An antibody against this site on a Burkholderia Hpt domain-containing protein faces a mixed chemical problem. The surface is mostly helical and sets acidic and basic side chains beside nonpolar ones, so covering it risks stripping water from charges without giving them partners.

Target sequence: MPRNISTLRPVPSDGRAQQVTDVVDAFRRLRGSVMRFIRVFSAATDDTLSALSLRDLLARLARDARAARFTRLSDLERAIGLARGLERTRDDVFSDAFSNDPAAMRDAVAALERVDVLLVGLCVEHVIERHTPASHPESAALC

Starting antibody Fv: VH: QITLKESGPTLVKPTQTLTLTCTFSGFSLTELYAGVSWIRQPPGKALEWLASIGYDGIGDYNPSLKSRLTVTKDTSKNQVVLTMTNMDPVDTATYYCARVRGGSFDYWGQGTLVTVSS VL: DIQMTQSPSSLSTSVGDRVTITCRASQDIRNDLAWYQQKPGKAPKLLIYDASTLQSGVASRFSGSGSGTDFTFTISSLQPEDVATYFCQQYKRPPATFGQGTKLEIK

Computed backbone of the complex, before any changes:
Amino acid sequence: MPRNISTLRPVPSDGRAQQVTDVVDAFRRLRGSVMRFIRVFSAATDDTLSALSLRDLLARLARDARAARFTRLSDLERAIGLARGLERTRDDVFSDAFSNDPAAMRDAVAALERVDVLLVGLCVEHVIERHTPASHPESAALC
Amino acid sequence: QITLKESGPTLVKPTQTLTLTCTFSGFSLTELYAGVSWIRQPPGKALEWLASIGYDGIGDYNPSLKSRLTVTKDTSKNQVVLTMTNMDPVDTATYYCARVRGGSFDYWGQGTLVTVSS
Amino acid sequence: DIQMTQSPSSLSTSVGDRVTITCRASQDIRNDLAWYQQKPGKAPKLLIYDASTLQSGVASRFSGSGSGTDFTFTISSLQPEDVATYFCQQYKRPPATFGQGTKLEIK
């Protein structure tokens, strides 16, 4: 099928733009989950947390969870370690090598989402332990 | 050059646990964007995905078999190990390991036929 | 689980003919579809990924098209070495699932 005249220039196509957007969105969701988890332990403001890098957010989460005697601290520290390894995906998505590798972009999204699920699960479990069982549906919203 | 090779027993008895090892070269599971999957094929039947593992060490499993499967890695040896419990004659198949990237399987081992019989 | 249905189940045709195999997904998988070739006693070989992208080193007579639920695999001019079984595979959602295969033979 011949290409539409609007695509005459060698453009990385809408597909690449969507893949970049998917990685950025997954990264943003992970940051949001980490920020919400921190707020379960402390009265930090969104303005304060939004200024921090993912690395600094993860360090803050580890510190606050330790101070709160979080019961699954070793699992949380493992999830934090995985999340630290993913920080580079934010910059990788704009590299030339990555832009020509849609499989890497898909795998990056999947990795970010898996760690997000781990962190949210730990957060929800903690919130449920601190509230009555009747509040379980509202507990997931806090995370 | 990327290569993968399956090793392990070719005959197991019903109820026994199967352990298969995939030894690969040309890539590493320290790389963020690559993984290893196990796929099986009963004689004359379709391929069935079993499990995958990548950089993060988190196993993904086919839900229909999840209670019987464990996948682990040894990054220093470039090995991935599949364990499947409670083997049954219906599990007779050729077992492959393959590199997975983005969800498709771009390099495959030669496969190993595992026969489950008394 | 997303079911993948291939047709035809077998096909016998002549060298030089155009071959078309179809694959239908039970739900929308966008372009998260791969095609594999498997010769008797051998492992599958990836030919096409993302519905239409040729894997490196694969002959240009192989092509794929489609999106959503309906996909087509084409061999533009059948060669003797193309005798094999061909499978589609979706990777939109775990578990990864495969079509039942199309056995291609030469008359």

Binder residues are marked HC (heavy chain) or LC (light chain) and numbered sequentially along each chain; unmarked residues belong to the target. All structures and binding outcomes are computed, and none has been tested experimentally. Each round compares one replacement with the reference, the best design up to that point.

Round 1 makes HC R101→N in CDR-H3, giving a far poorer predicted binder. The arginine forms a salt bridge with target D101 and rests against A103. Asparagine is shorter and neutral, so it probably cannot preserve that pairing, although the variant has no reliable modeled placement. The starting design remains the reference.

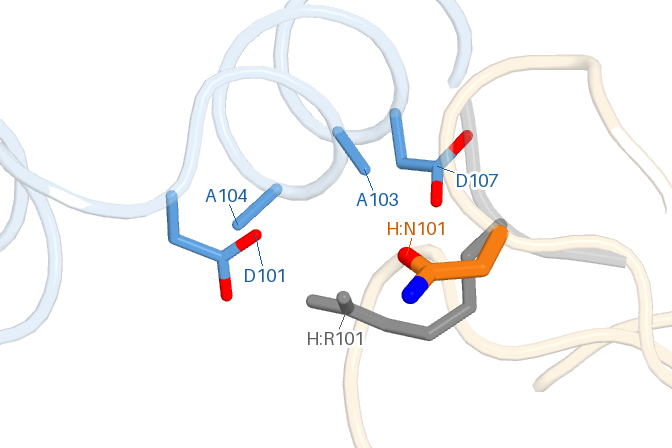
HC R101→N, overlaid on the reference pose near target D101, A103 and D107, with the old side chain gray, the new one orange and target residues blue. Here and below, any dashes link polar atoms that lie close in one sampled model; the description keeps to bonds found in a majority of the models.

In round 2, HC D56→N in CDR-H2 yields a much poorer predicted binder and is dropped. The aspartate lies against target L82 and pairs with R114. The variant's pose is uncertain, but asparagine keeps nearly the same shape, which points to the lost negative charge as the cause.

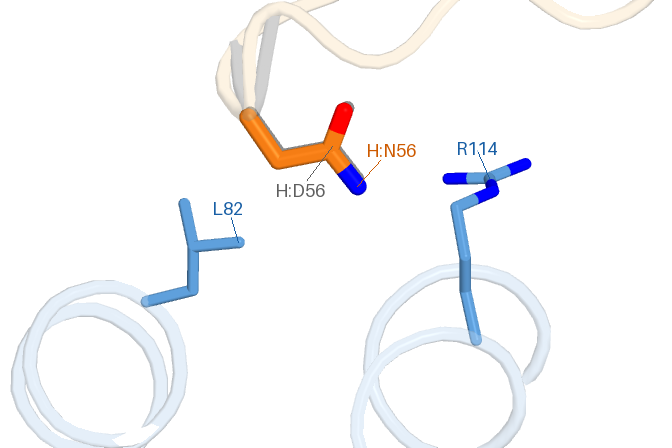
HC D56→N beside target L82 and R114.

Round 3 introduces HC G102→H in CDR-H3, and the result, a far poorer predicted binder, is set aside. The glycine backbone hydrogen-bonds to target R106 and D107. No dependable pose emerges with histidine, whose ring may crowd this close approach or alter the loop's conformation.

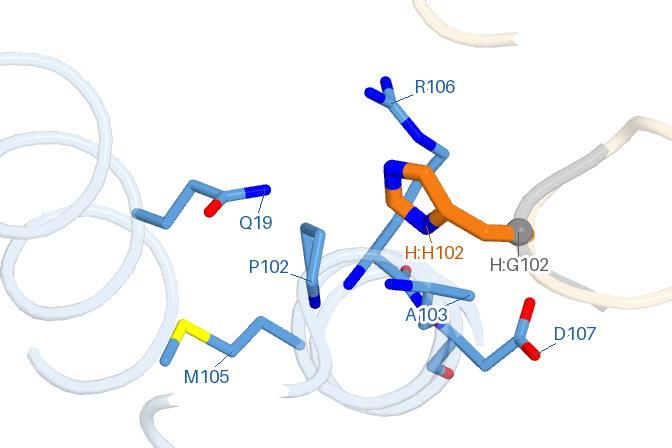
HC G102→H, overlaid on the reference pose near target A103, R106 and D107.

With HC D56→W in round 4, the design is a much poorer predicted binder, and the reference stands. Tryptophan could in principle pack against target L82, but it cannot replace the salt bridge to R114. Its bulk may also interfere, though its actual contacts are unresolved.

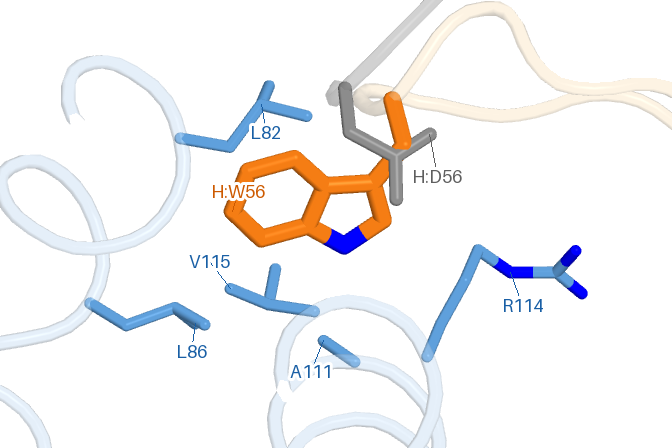
HC D56→W among target L82, L86, A111, R114 and V115.

Round 5 makes HC L32→K in CDR-H1, giving a far better predicted binder that becomes the reference. Leucine packs against target L86, whereas lysine hydrogen-bonds to the backbone of G85. Elsewhere, HC Y33 loses its hydrogen bond to D92 and gains contact with D107, while LC R30 now meets Q18 and forms a salt bridge with D22. The gain may therefore reflect both the long amine-tipped side chain and a wider resettling of the interface.

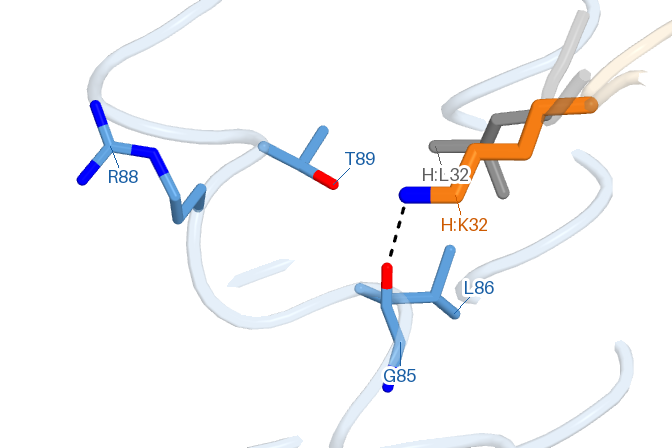
HC L32→K beside target G85, L86, R88 and T89.

In round 6, HC D60→Q in CDR-H2 yields a better predicted binder and is carried forward. The aspartate pairs with target R114 in the starting design but has no consistent target contact in the current reference. Glutamine packs against R114, and HC Y33 gains contact with A111. Extra reach seems more useful here than an unengaged charge.

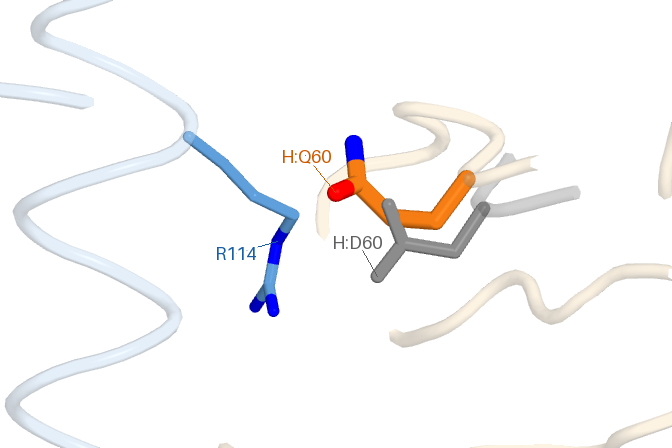
HC D60→Q beside target R114.

Round 7 introduces HC I58→D in CDR-H2; this is a far poorer predicted binder and is not kept. Isoleucine sits against target L82, R114 and L118. Although an acid might pair with the arginine, the variant cannot be placed with confidence. The likely costs are lost nonpolar packing and a charge pressed against leucines.

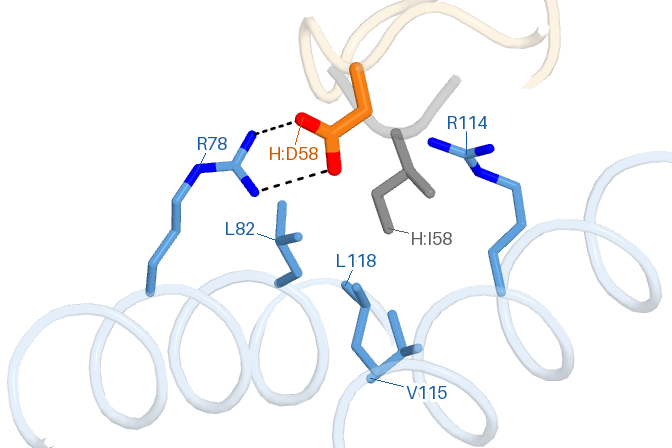
HC I58→D near target L82, R114, V115 and L118.

With HC G54→F in CDR-H2, round 8 produces a better predicted binder and a new reference. Glycine makes no persistent contact with the target, while phenylalanine lies against R114, and HC I58 extends its packing to V115. Aromatic rings interact favorably with arginine, which plausibly contributes here.

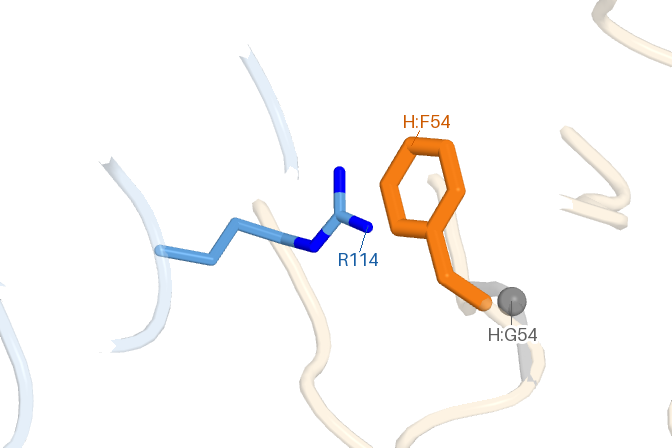
HC G54→F beside target R114.

Round 9 makes LC R30→K in CDR-L1, giving a comparable predicted binder, so the reference keeps arginine. Arginine contacts target Q18 and pairs with D22, whereas lysine only grazes Q18. Losing the salt bridge at little cost suggests that it contributes modestly, at least while the positive charge remains.

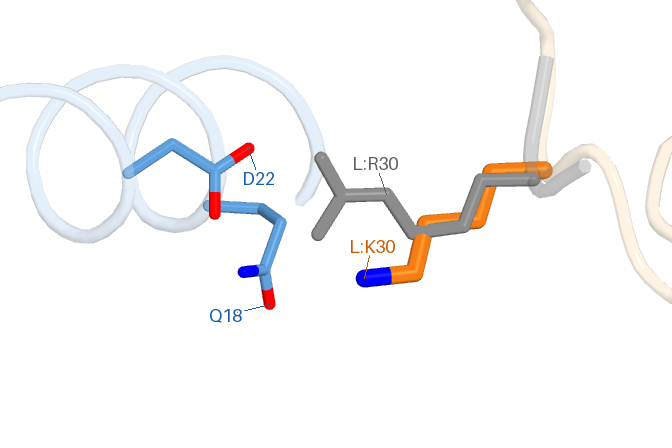
LC R30→K beside target Q18 and D22.

In round 10, HC D56→M yields a much poorer predicted binder and is discarded. The aspartate now makes a backbone hydrogen bond to target R78 as well as contacting L82 and pairing with R114. The variant's pose is unreliable, but a flexible nonpolar chain apparently cannot make up for the missing charge.

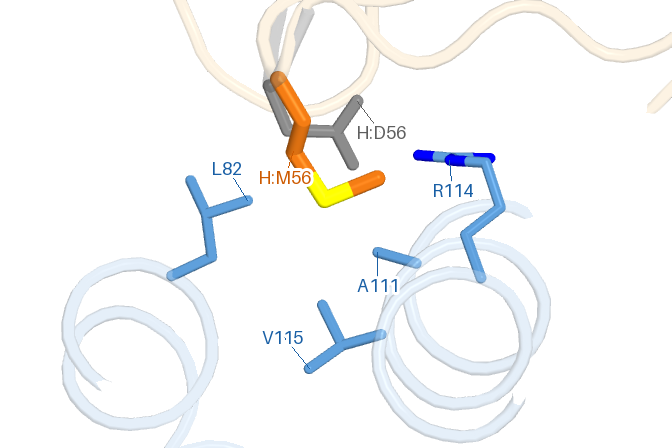
HC D56→M, overlaid on the reference pose near target L82, A111, R114 and V115.

Round 11 repeats HC D56→W on the updated reference, and the variant, again a far poorer predicted binder, is dropped. It gives up the salt bridge to target R114 and has no well-defined pose. The added packing around that arginine from HC F54 and HC Q60 does not appear to make the acid dispensable.

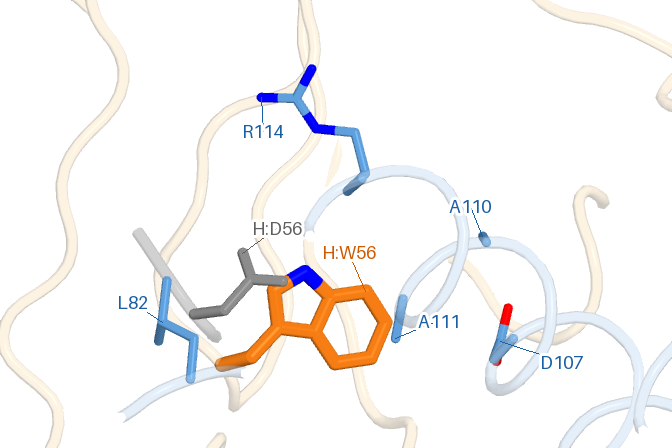
HC D56→W near target L82, D107, A111 and R114.

With LC D32→Y in CDR-L1, round 12 gives neither a better nor a poorer predicted binder, leaving the reference unchanged. Tyrosine packs against target R106 in place of the aspartate's salt bridge. LC N31 loses its hydrogen bond to R106, while the HC G102 backbone regains one. These exchanges may roughly cancel.

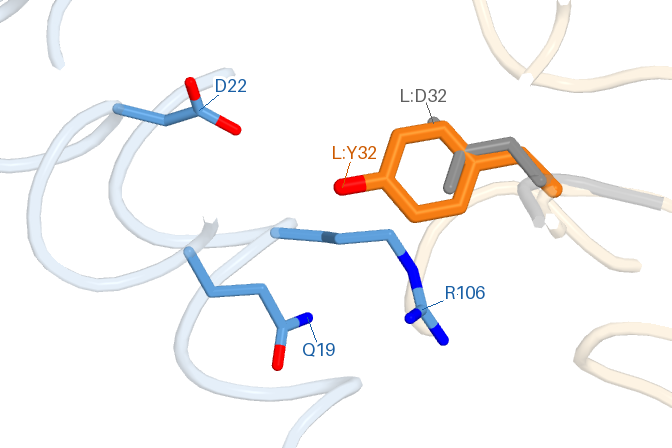
LC D32→Y near target Q19, D22 and R106.

Round 13 introduces HC I58→W, a poorer predicted binder that is not retained. Tryptophan keeps contact with target R114 and L118 and reaches V117, but loses L82 and V115. HC Q60 also loses contact with R114. Together with the aspartate result, this suggests that the position needs a suitable size as well as nonpolar character.

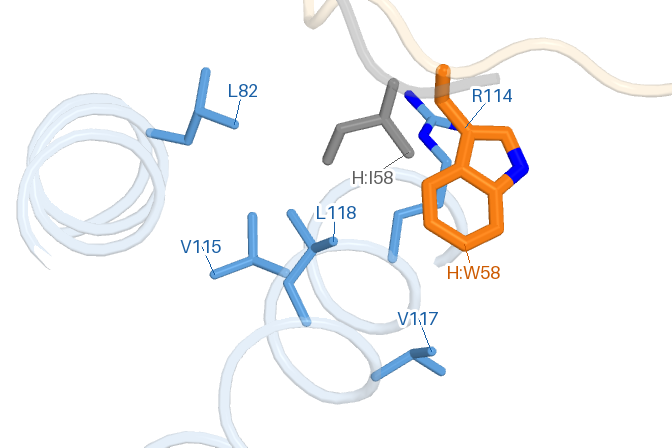
HC I58→W among target L82, R114, V115, V117 and L118.

In round 14, HC G102→D yields a far poorer predicted binder, and glycine stays. In the reference, its backbone hydrogen-bonds to target D107; the variant's contacts cannot be assigned. Repulsion from D107 is possible, but histidine also fares badly, so limited room or a need for glycine's backbone flexibility better fits both results.

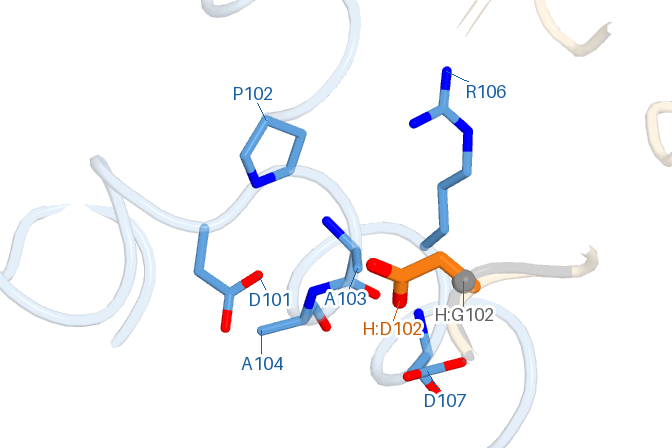
HC G102→D, overlaid on the reference pose near target D101, A103, R106 and D107.

The best design overall carries HC L32→K / HC G54→F / HC D60→Q. It is a far better predicted binder than the starting design, and its interface is modeled with confidence.

Final sequence: VH: QITLKESGPTLVKPTQTLTLTCTFSGFSLTEKYAGVSWIRQPPGKALEWLASIFYDGIGQYNPSLKSRLTVTKDTSKNQVVLTMTNMDPVDTATYYCARVRGGSFDYWGQGTLVTVSS VL: DIQMTQSPSSLSTSVGDRVTITCRASQDIRNDLAWYQQKPGKAPKLLIYDASTLQSGVASRFSGSGSGTDFTFTISSLQPEDVATYFCQQYKRPPATFGQGTKLEIK

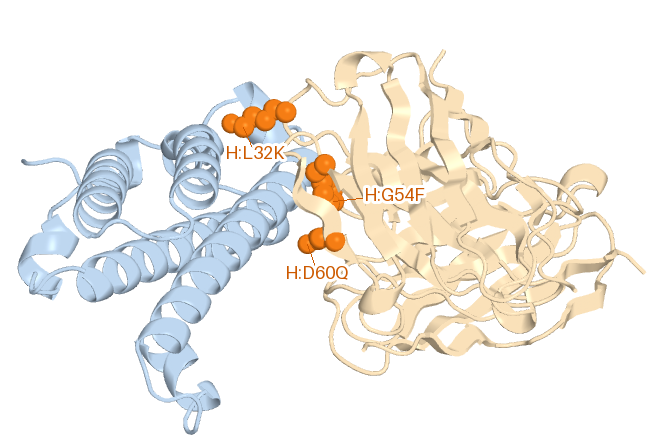
The final complex, with the target pale blue, the binder pale orange and the side chains of HC L32→K / HC G54→F / HC D60→Q as orange spheres.

For this target, the predictions favor surrounding R114 with complementary side chains: an acid at HC 56, an aromatic ring at HC 54, glutamine at HC 60, and a compact nonpolar residue at HC 58 that also covers L82, V115 and L118. They favor lysine at HC 32 for the G85 backbone, arginine at HC 101 for target D101, and glycine at HC 102 beside D107. HC Y33 packs against the target helix, and LC D50 and LC Y91 engage R106, though no replacement tests their importance. There is latitude for lysine at LC 30 and tyrosine at LC 32. The predictions disfavor removing the charge at HC 56 or HC 101, putting an acid or a bulky ring at HC 58, and adding a side chain at HC 102.